Mutations in an antibody Fv against a DUF6504 protein

The target is a DUF6504 domain-containing protein from Micrococcales, possibly represented here by a single domain.

Target sequence: MRRCAEAVEVRTVQEIGAERPDAFVWRGRLYVVCEVVDRWFRRHPWWRHVTEDDGLAWETGADETVWRVEARAGRHQPMGVFDLVAPPAGVAAGWQLDRVLD

Starting antibody Fv: VH: QVQLQQSGPRLVRPSQTLSLTCAISGDSITRASVDWSWIRQSPSRGLEWLGRTYYNSQWYNDYAVSVKSRITVNPDTSRNQFTLQLNSVTPEDTALYYCARENVIVKRPTFVIDYWGQGTLVTVSS VL: QSALTQPASVSGSPGQSITISCTGTSSNVGGFNGVSWYQQHPDKAPKVLLYEYSKRASGVSSRFSGSKSGNTASLTISGLQAEDQADYHCSSLGADFYWVFGGGTKLTVL

Structure prediction before any mutation:
């Protein structure tokens, strides 16, 4: 198991009330998602900061969605397990690769 | 300014091995975001993808089911080129052969075949 | 066997618009990679026109446009010109990482 904090480009599809990942690029290779293993929400990290607006005005209402997927980078490439983190709704941010579970 | 330059014999007898080479300029054969492939074209079957080679910590190949028992695609990193070998050819293998680059457009992401060699007409005849 | 169906030929007069269809299944035309279109003039290698249904490759005229409806992708050429006379191929990449091509369409400019 490896922790990562790498930005990844993720393609999603709309299926049955959900927008799920179906492909992503990691380190120059295109991975095709073969199966979604799990999905959960976690709080988006926030930090207190000094502003005229008070750092305590931060809301924790925007959750990140973590998608655990099985994916491979080629027909004969090994199936891997990856945790892809979608940004909270309405946040102008990209997806992150959080973990690679070997 | 990627260019793919093909070379190899244009006439091959039945049962022999078809062998073609593709030299790459303007790119590296070990680039992670690209795969290197062979595609052929005939009047009866149109365009037909045959197989690829690519580097991902080591070399890998994927071959079309229709030819996988007879095909080998080999990289040559020292010459920045790759080859096609197709064994036991028959007149059905007469076709225009292309090498090509399969590239990932990262922001989408999407694979696309964005560069093609000039083509080599190979005739299999006795 | 071609998994993608294209008309064998289409024709049009200069200045008109024409559309070439490419029909497949949810696993190829409707699949993760979408559809790419290639133009091939006589005795030349194919050249990519569009990818992901509608995105133009670098240097491709805006007269070429693309769309998808269900499992059918379409290439439209507006303002038809004599140099558009060529063969046109659609392709897709499946989740098995195999490319498939349509049978090709010969466009004749009258």
């Amino acid at each position: 198991m490896r922790r990562c904090a790498e930005a990844v480009e993720v393609r999603t599809v709309q299926e049955i009330g959900a927008e799920r990942p179906d492909a992503f690029v990691w380190r120059g290779r295109l991975y095709v998602v073969c199966e979604v293993v799990d999905r959960w929400f976690r709080r988006h990290p926030w930090w207190r900061h000094v502003t005229e607006d008070d750092g305590l005005a931060w809301e924790t209402g925007a959750d990140e969605t973590v998608w655990r997927v099985e994916a491979r980078a080629g027909r004969h490439q090994p199936m891997g397990v990856f945790d892809l983190v979608a940004p909270p709704a309405g946040v102008a941010a990209g997806w992150q690769l959080d973990r690679v579970l070997d | 300014q990627v260019q793919l330059q093909q070379s190899g014999p244009r006439l091959v007898r039945p049962s022999q091995t078809l062998s073609l080479t593709c030299a790459i300029s303007g790119d590296s054969i070990t680039r992670a975001s690209v795969d290197w492939s062979w595609i052929r074209q005939s009047p009866s079957r149109g365009l037909e993808w045959l197989g690829r080679t690519y580097y991902n910590s080591q070399w890998y190949n994927d071959y079309a089911v229709s030819v996988k028992s007879r095909i080998t695609v080999n990289p040559d990193t020292s010459r920045n080129q790759f080859t096609l070998q197709l064994n036991s050819v028959t007149p059905e293998d007469t076709a225009l052969y292309y090498c090509a680059r399969e590239n990932v457009i990262v922001k989408r992401p999407t694979f696309v075949i964005d560069y093609w060699g000039q083509g080599t007409l190979v005739t299999v005849s006795s | 066997q071609s998994a993608l169906t294209q008309p064998a030929s289409v024709s049009g007069s200069p200045g008109q618009s024409i559309t070439i269809s490419c029909t497949g299944t949810s696993s190829n035309v409707g699949g993760f990679n979408g559809v790419s279109w290639y133009q091939q003039h006589p005795d030349k290698a194919p050249k990519v026109l569009l990818y992901e249904y509608s995105k133009r490759a670098s240097g491709v005229s805006s007269r070429f446009s693309g769309s998808k409806s269900g499992n059918t992708a379409s290439l439209t050429i507006s303002g038809l010109q004599a140099e558009d006379q060529a063969d046109y191929h659609c392709s897709s990449l499946g989740a098995d990482f195999y490319w498939v091509f349509g049978g090709g369409t010969k466009l004749t400019v009258l």

The site combines strand residues, including Glu9 to Arg11, Asp22 to Val25, Arg29, Leu30, Val32 and Arg72, with loops at Arg27 to Gly28 and Ala73 to Gln77. Binder residues carry H: (heavy chain) or L: (light chain), target residues have no prefix, and numbering is sequential along each chain. All structures and effects on binding are computed, and none has been tested experimentally.

1. L:A95R replaces a CDR-L3 alanine that only grazes Val32 and Arg72. With it, the binder is expected to bind more tightly than the start, and it becomes the working design. The arginine forms a salt bridge with Asp22, lies against Val32 and hydrogen-bonds to the Val33 backbone, gains that probably outweigh its closeness to the like-charged Arg20.

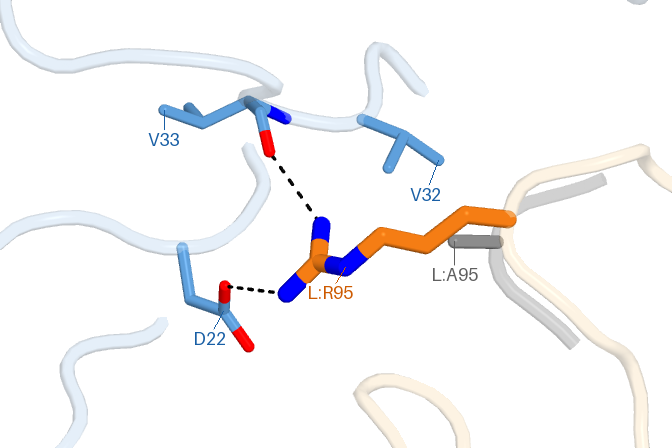
L:A95R with Asp22, Val32 and Val33, showing the old side chain in gray, the new in orange and target residues in blue. The close-ups each come from a single predicted structure, whose polar contacts are dashed; only those that persist from model to model count as bonds in the text.

2. L:F97E replaces a CDR-L3 ring resting against Val32 and Arg72 to Arg75. The variant is predicted to be strongly affinity-lowering and is set aside. No reliable pose emerges, but the result suggests that a negative charge cannot substitute for broad aromatic contact, even beside arginines.

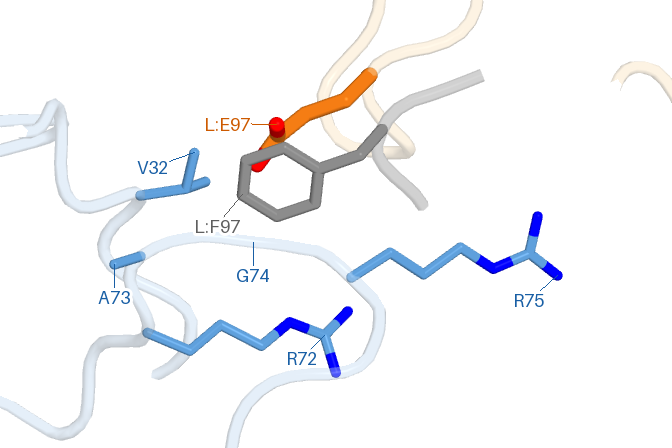
L:F97E with Val32 and Arg72 to Arg75.

3. H:A32T+H:P109H changes a CDR-H1 alanine whose backbone bonds to Arg29, and a CDR-H3 proline nestled among Val10, Arg11, Phe24, Val25 and Leu30. We would expect weaker binding than the working design's, so neither mutation is kept. Threonine preserves the backbone bond, while histidine lies along Glu9 to Arg11, away from Phe24, Val25 and Leu30. Lost hydrophobic contact is a plausible cause, although neither mutation is isolated.

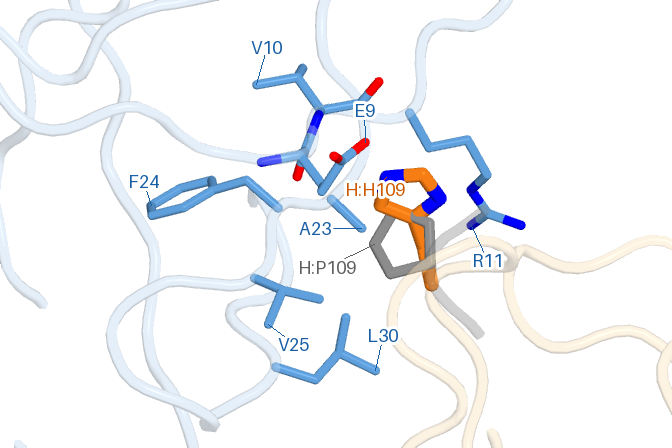
H:P109H with Glu9 to Arg11, Ala23 to Val25 and Leu30.

4. H:D35R reverses the charge of a CDR-H1 aspartate salt-bridged to Arg29. Computationally, this binder compares favorably with the working design and replaces it. The new arginine hydrogen-bonds to the Ala73 backbone, while Arg29 leaves H:Tyr54 and gains contacts with H:Ala32, H:Tyr55 and H:Asn56. This rearrangement may more than repay the lost salt bridge.

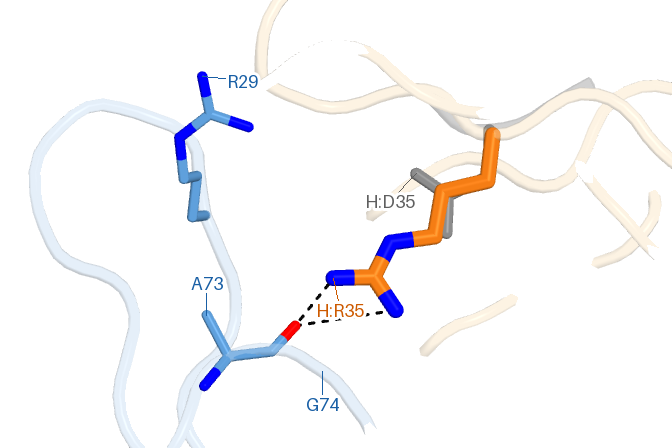
H:D35R with Arg29, Ala73 and Gly74.

5. L:Y98T shortens a CDR-L3 tyrosine that leans on Arg75 and hydrogen-bonds to it. The modeled binder becomes neither tighter nor weaker, and tyrosine stays. Threonine also bonds to Arg75, which gains contacts with H:Asp62 and the H:Tyr63 backbone, perhaps compensating for the missing ring.

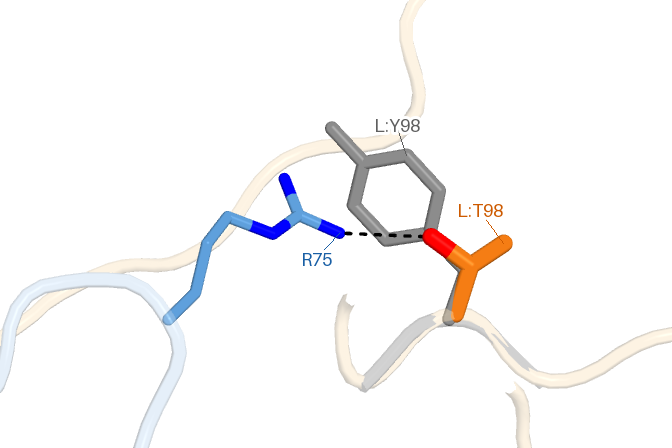
L:Y98T with Arg75.

6. H:R35D+L:Y98T changes the arginine bonded to Ala73 and the tyrosine against Arg75. With both mutations, the binder is expected to bind less tightly, and the pair is dropped. Threonine keeps a bond to Arg75, and Arg29 recovers its salt bridge but surrenders its newer contacts. Since L:Y98T alone appears neutral, the aspartate is the likelier cause.

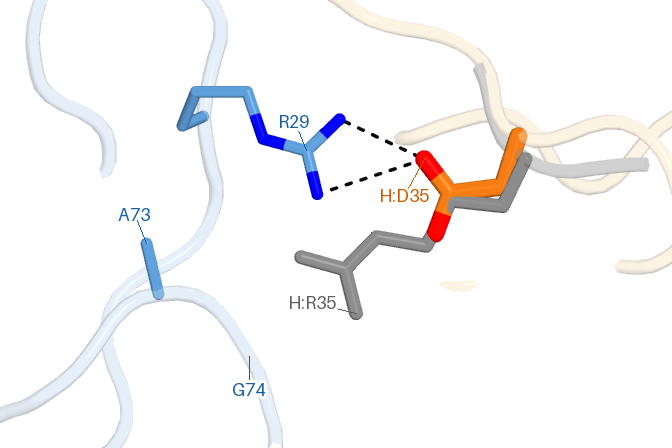
H:R35D with Arg29, Ala73 and Gly74.

7. H:Y55W+H:F111M alters a CDR-H2 tyrosine whose backbone bonds to Arg29, and a CDR-H3 phenylalanine against Leu30. The variant is predicted to be affinity-enhancing, and both mutations enter the working design. Both contacts persist, while H:Val104 loses touch with Leu30. Flexible methionine might fit Leu30 better, but the contacts neither explain nor apportion the gain.

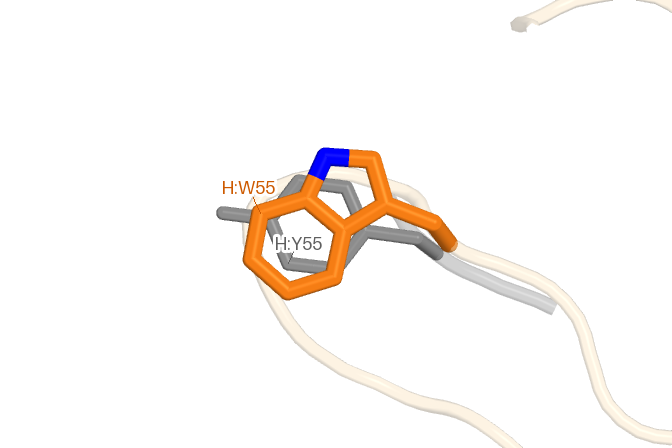
H:Y55W, with no target residue near enough to draw.

8. H:Y60M+L:D96W replaces a CDR-H2 tyrosine against Gln77 and a CDR-L3 aspartate whose backbone bonds to Arg75. We would expect far weaker binding, so the working design stands. Methionine scarcely reaches Gln77, H:Tyr54 also loses its hold there, and tryptophan meets Arg72 without the Arg75 bond. Either mutation could be loosening the grip on this target loop.

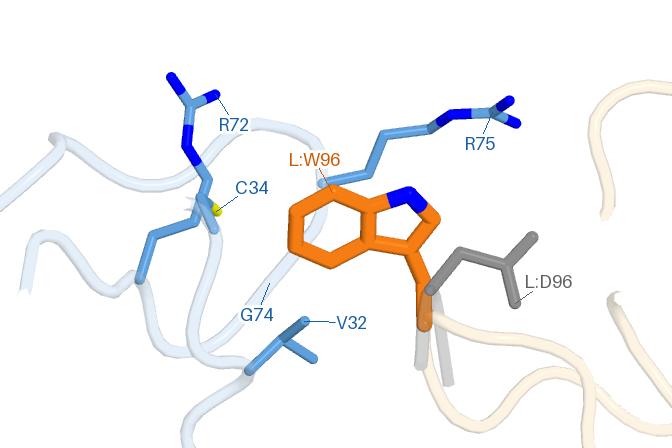
L:D96W with Val32, Cys34, Arg72, Gly74 and Arg75, the old binder overlaid on the new pose.

9. L:Y98T again removes the ring beside Arg75, now in the updated working design. Computationally, the two bind comparably, and tyrosine is retained. The hydrogen bond to Arg75 survives, and H:Asp62 trades its His76 bond for contact with Arg75. The ring seems dispensable when neighbors can adjust.

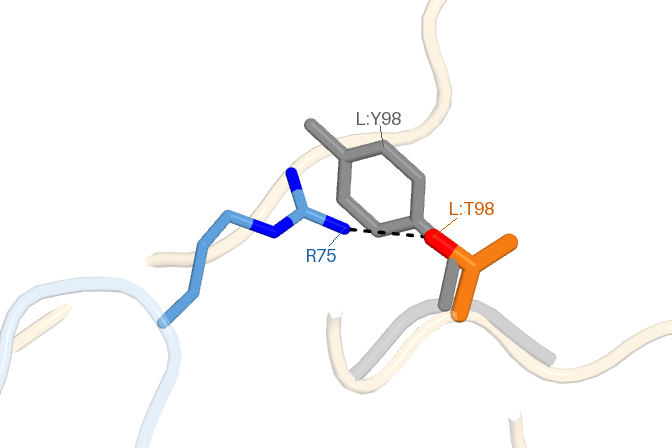
L:Y98T with Arg75.

10. H:M111K replaces the methionine against Leu30. Once it is introduced, the binder is predicted to become far weaker, and methionine stays. Modeling yields no dependable pose. Lysine is similarly long and flexible, so the likely penalty is burying its charge against a nonpolar surface.

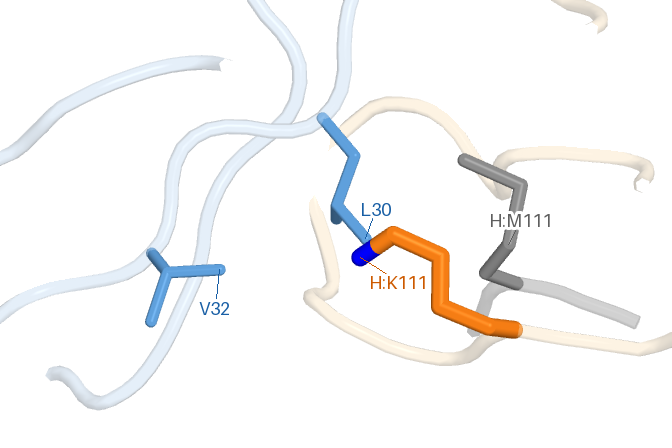
H:M111K with Leu30 and Val32, overlaid on the earlier design's pose.

11. H:M111K+L:Y98T changes the side chains touching Leu30 and Arg75. With this pair, the binder is expected to bind far less tightly, and neither mutation is kept. The pose is again uncertain. The single variants point to lysine as the cause, with threonine offering no rescue.

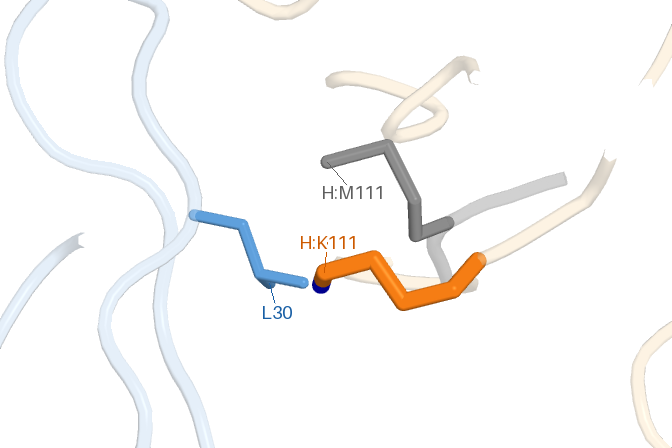
H:M111K with Leu30, overlaid on the earlier design's pose.

12. L:D96P replaces the aspartate whose backbone bonds to Arg75. The variant is predicted to be strongly affinity-lowering and is discarded. It cannot be placed with confidence. Proline lacks an amide hydrogen and restricts the backbone, so it may distort CDR-L3 between L:Arg95 and L:Phe97.

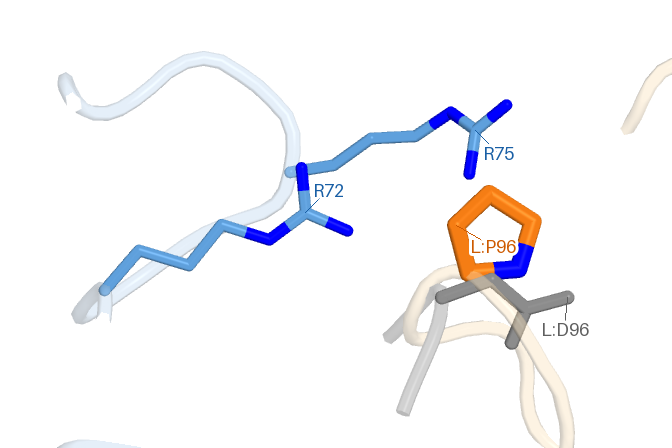
L:D96P with Arg72 and Arg75, overlaid on the earlier design's pose.

13. H:W55Y+L:N33G changes the tryptophan whose backbone bonds to Arg29, and a CDR-L1 asparagine that brushes Arg11 and Leu30. We would expect binding on par with the working design's, so nothing changes. Tyrosine keeps the backbone bond and glycine still skims Arg11, suggesting that neither replaced side chain contributes much directly.

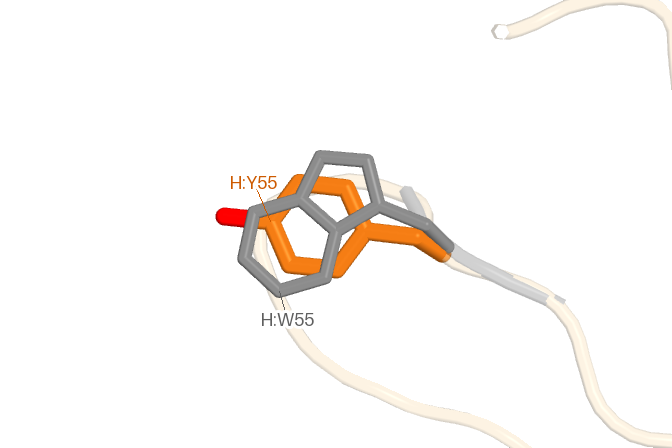
H:W55Y, with no target residue near enough to draw.

14. H:R35I+L:F32I replaces the arginine bonded to Ala73, and a CDR-L1 phenylalanine that touches Val32 and bonds through its backbone to Arg11. Computationally, the binder compares unfavorably with the working design and is set aside. H:Ile35 makes no lasting contact, while L:Ile32 keeps the backbone bond but moves from Val32 to Asp22 and Ala23. Either change could account for the decline.

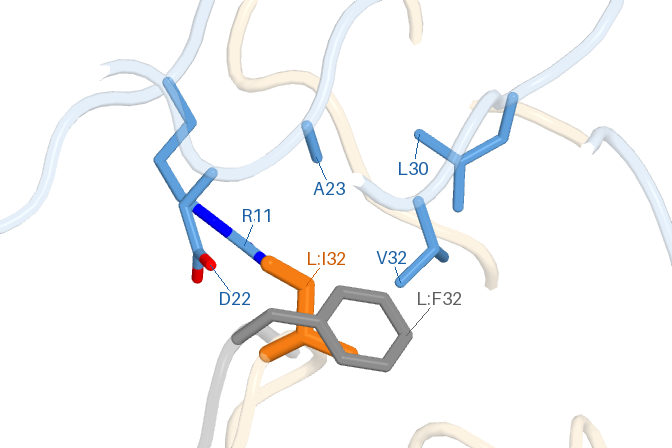
L:F32I with Arg11, Asp22, Ala23, Leu30 and Val32.

15. H:W55Y alone exchanges the aromatic residue whose backbone meets Arg29. The modeled binder becomes neither tighter nor weaker, and tryptophan stays. The backbone bond persists with either ring, which suggests that H:F111M supplies most of the gain in variant 7.

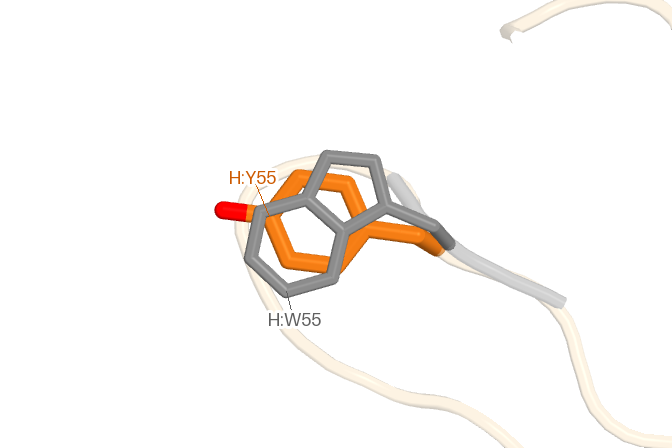
H:W55Y, with no target residue within drawing range.

16. H:R35D+L:N33G changes the arginine bonded to Ala73 and the asparagine near Arg11 and Leu30. The binder is expected to bind about as tightly, and the working design stands. Arg29 again trades its newer contacts for the salt bridge, glycine skims Arg11, and L:Phe32 gains contact with Ala23. The contrast with variants 4 and 6 suggests that the advantage of H:Arg35 depends on the surrounding sequence.

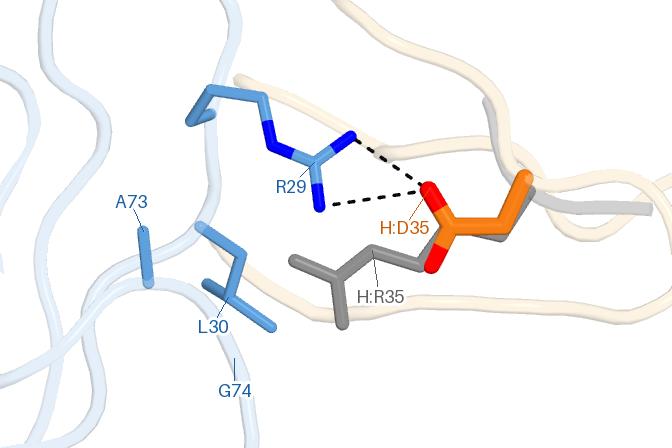
H:R35D with Arg29, Leu30, Ala73 and Gly74.

The best design overall is variant 7, carrying H:D35R+H:Y55W+H:F111M+L:A95R. It is predicted to bind far better than the start, with moderate confidence in the modeled interface.

Final sequence: VH: QVQLQQSGPRLVRPSQTLSLTCAISGDSITRASVRWSWIRQSPSRGLEWLGRTYWNSQWYNDYAVSVKSRITVNPDTSRNQFTLQLNSVTPEDTALYYCARENVIVKRPTMVIDYWGQGTLVTVSS VL: QSALTQPASVSGSPGQSITISCTGTSSNVGGFNGVSWYQQHPDKAPKVLLYEYSKRASGVSSRFSGSKSGNTASLTISGLQAEDQADYHCSSLGRDFYWVFGGGTKLTVL

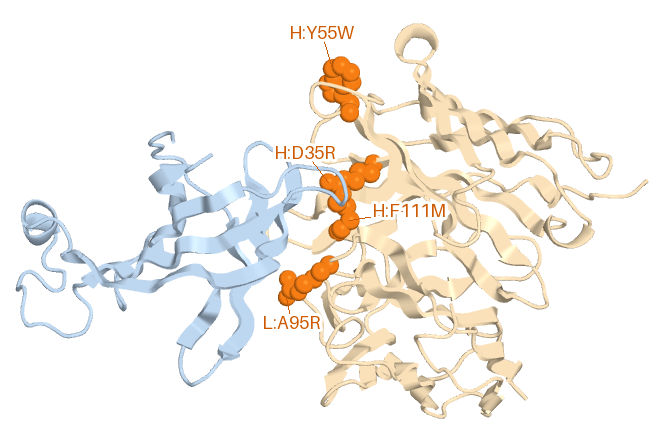
The final complex, with the target pale blue, the binder pale orange and side chains that differ from the start as orange spheres.

For this target, the predictions favor nonpolar contact along the strands: proline at H:109 among Val10, Phe24, Val25 and Leu30, methionine at H:111 against Leu30, and phenylalanine at L:97 between Val32 and the Arg72 to Arg75 stretch. Around these, they favor arginine at L:95 to reach Asp22 and, less consistently, arginine at H:35 to reach the Ala73 backbone. H:Tyr54, H:Asn56 and H:Tyr60 hold Gln77 in the favored model. H:55 accepts tyrosine or tryptophan, and L:98 tyrosine or threonine. The predictions argue against lysine at H:111, proline at L:96 and glutamate at L:97. Although the site is rich in arginine, they give no support to adding acidic side chains on charge alone.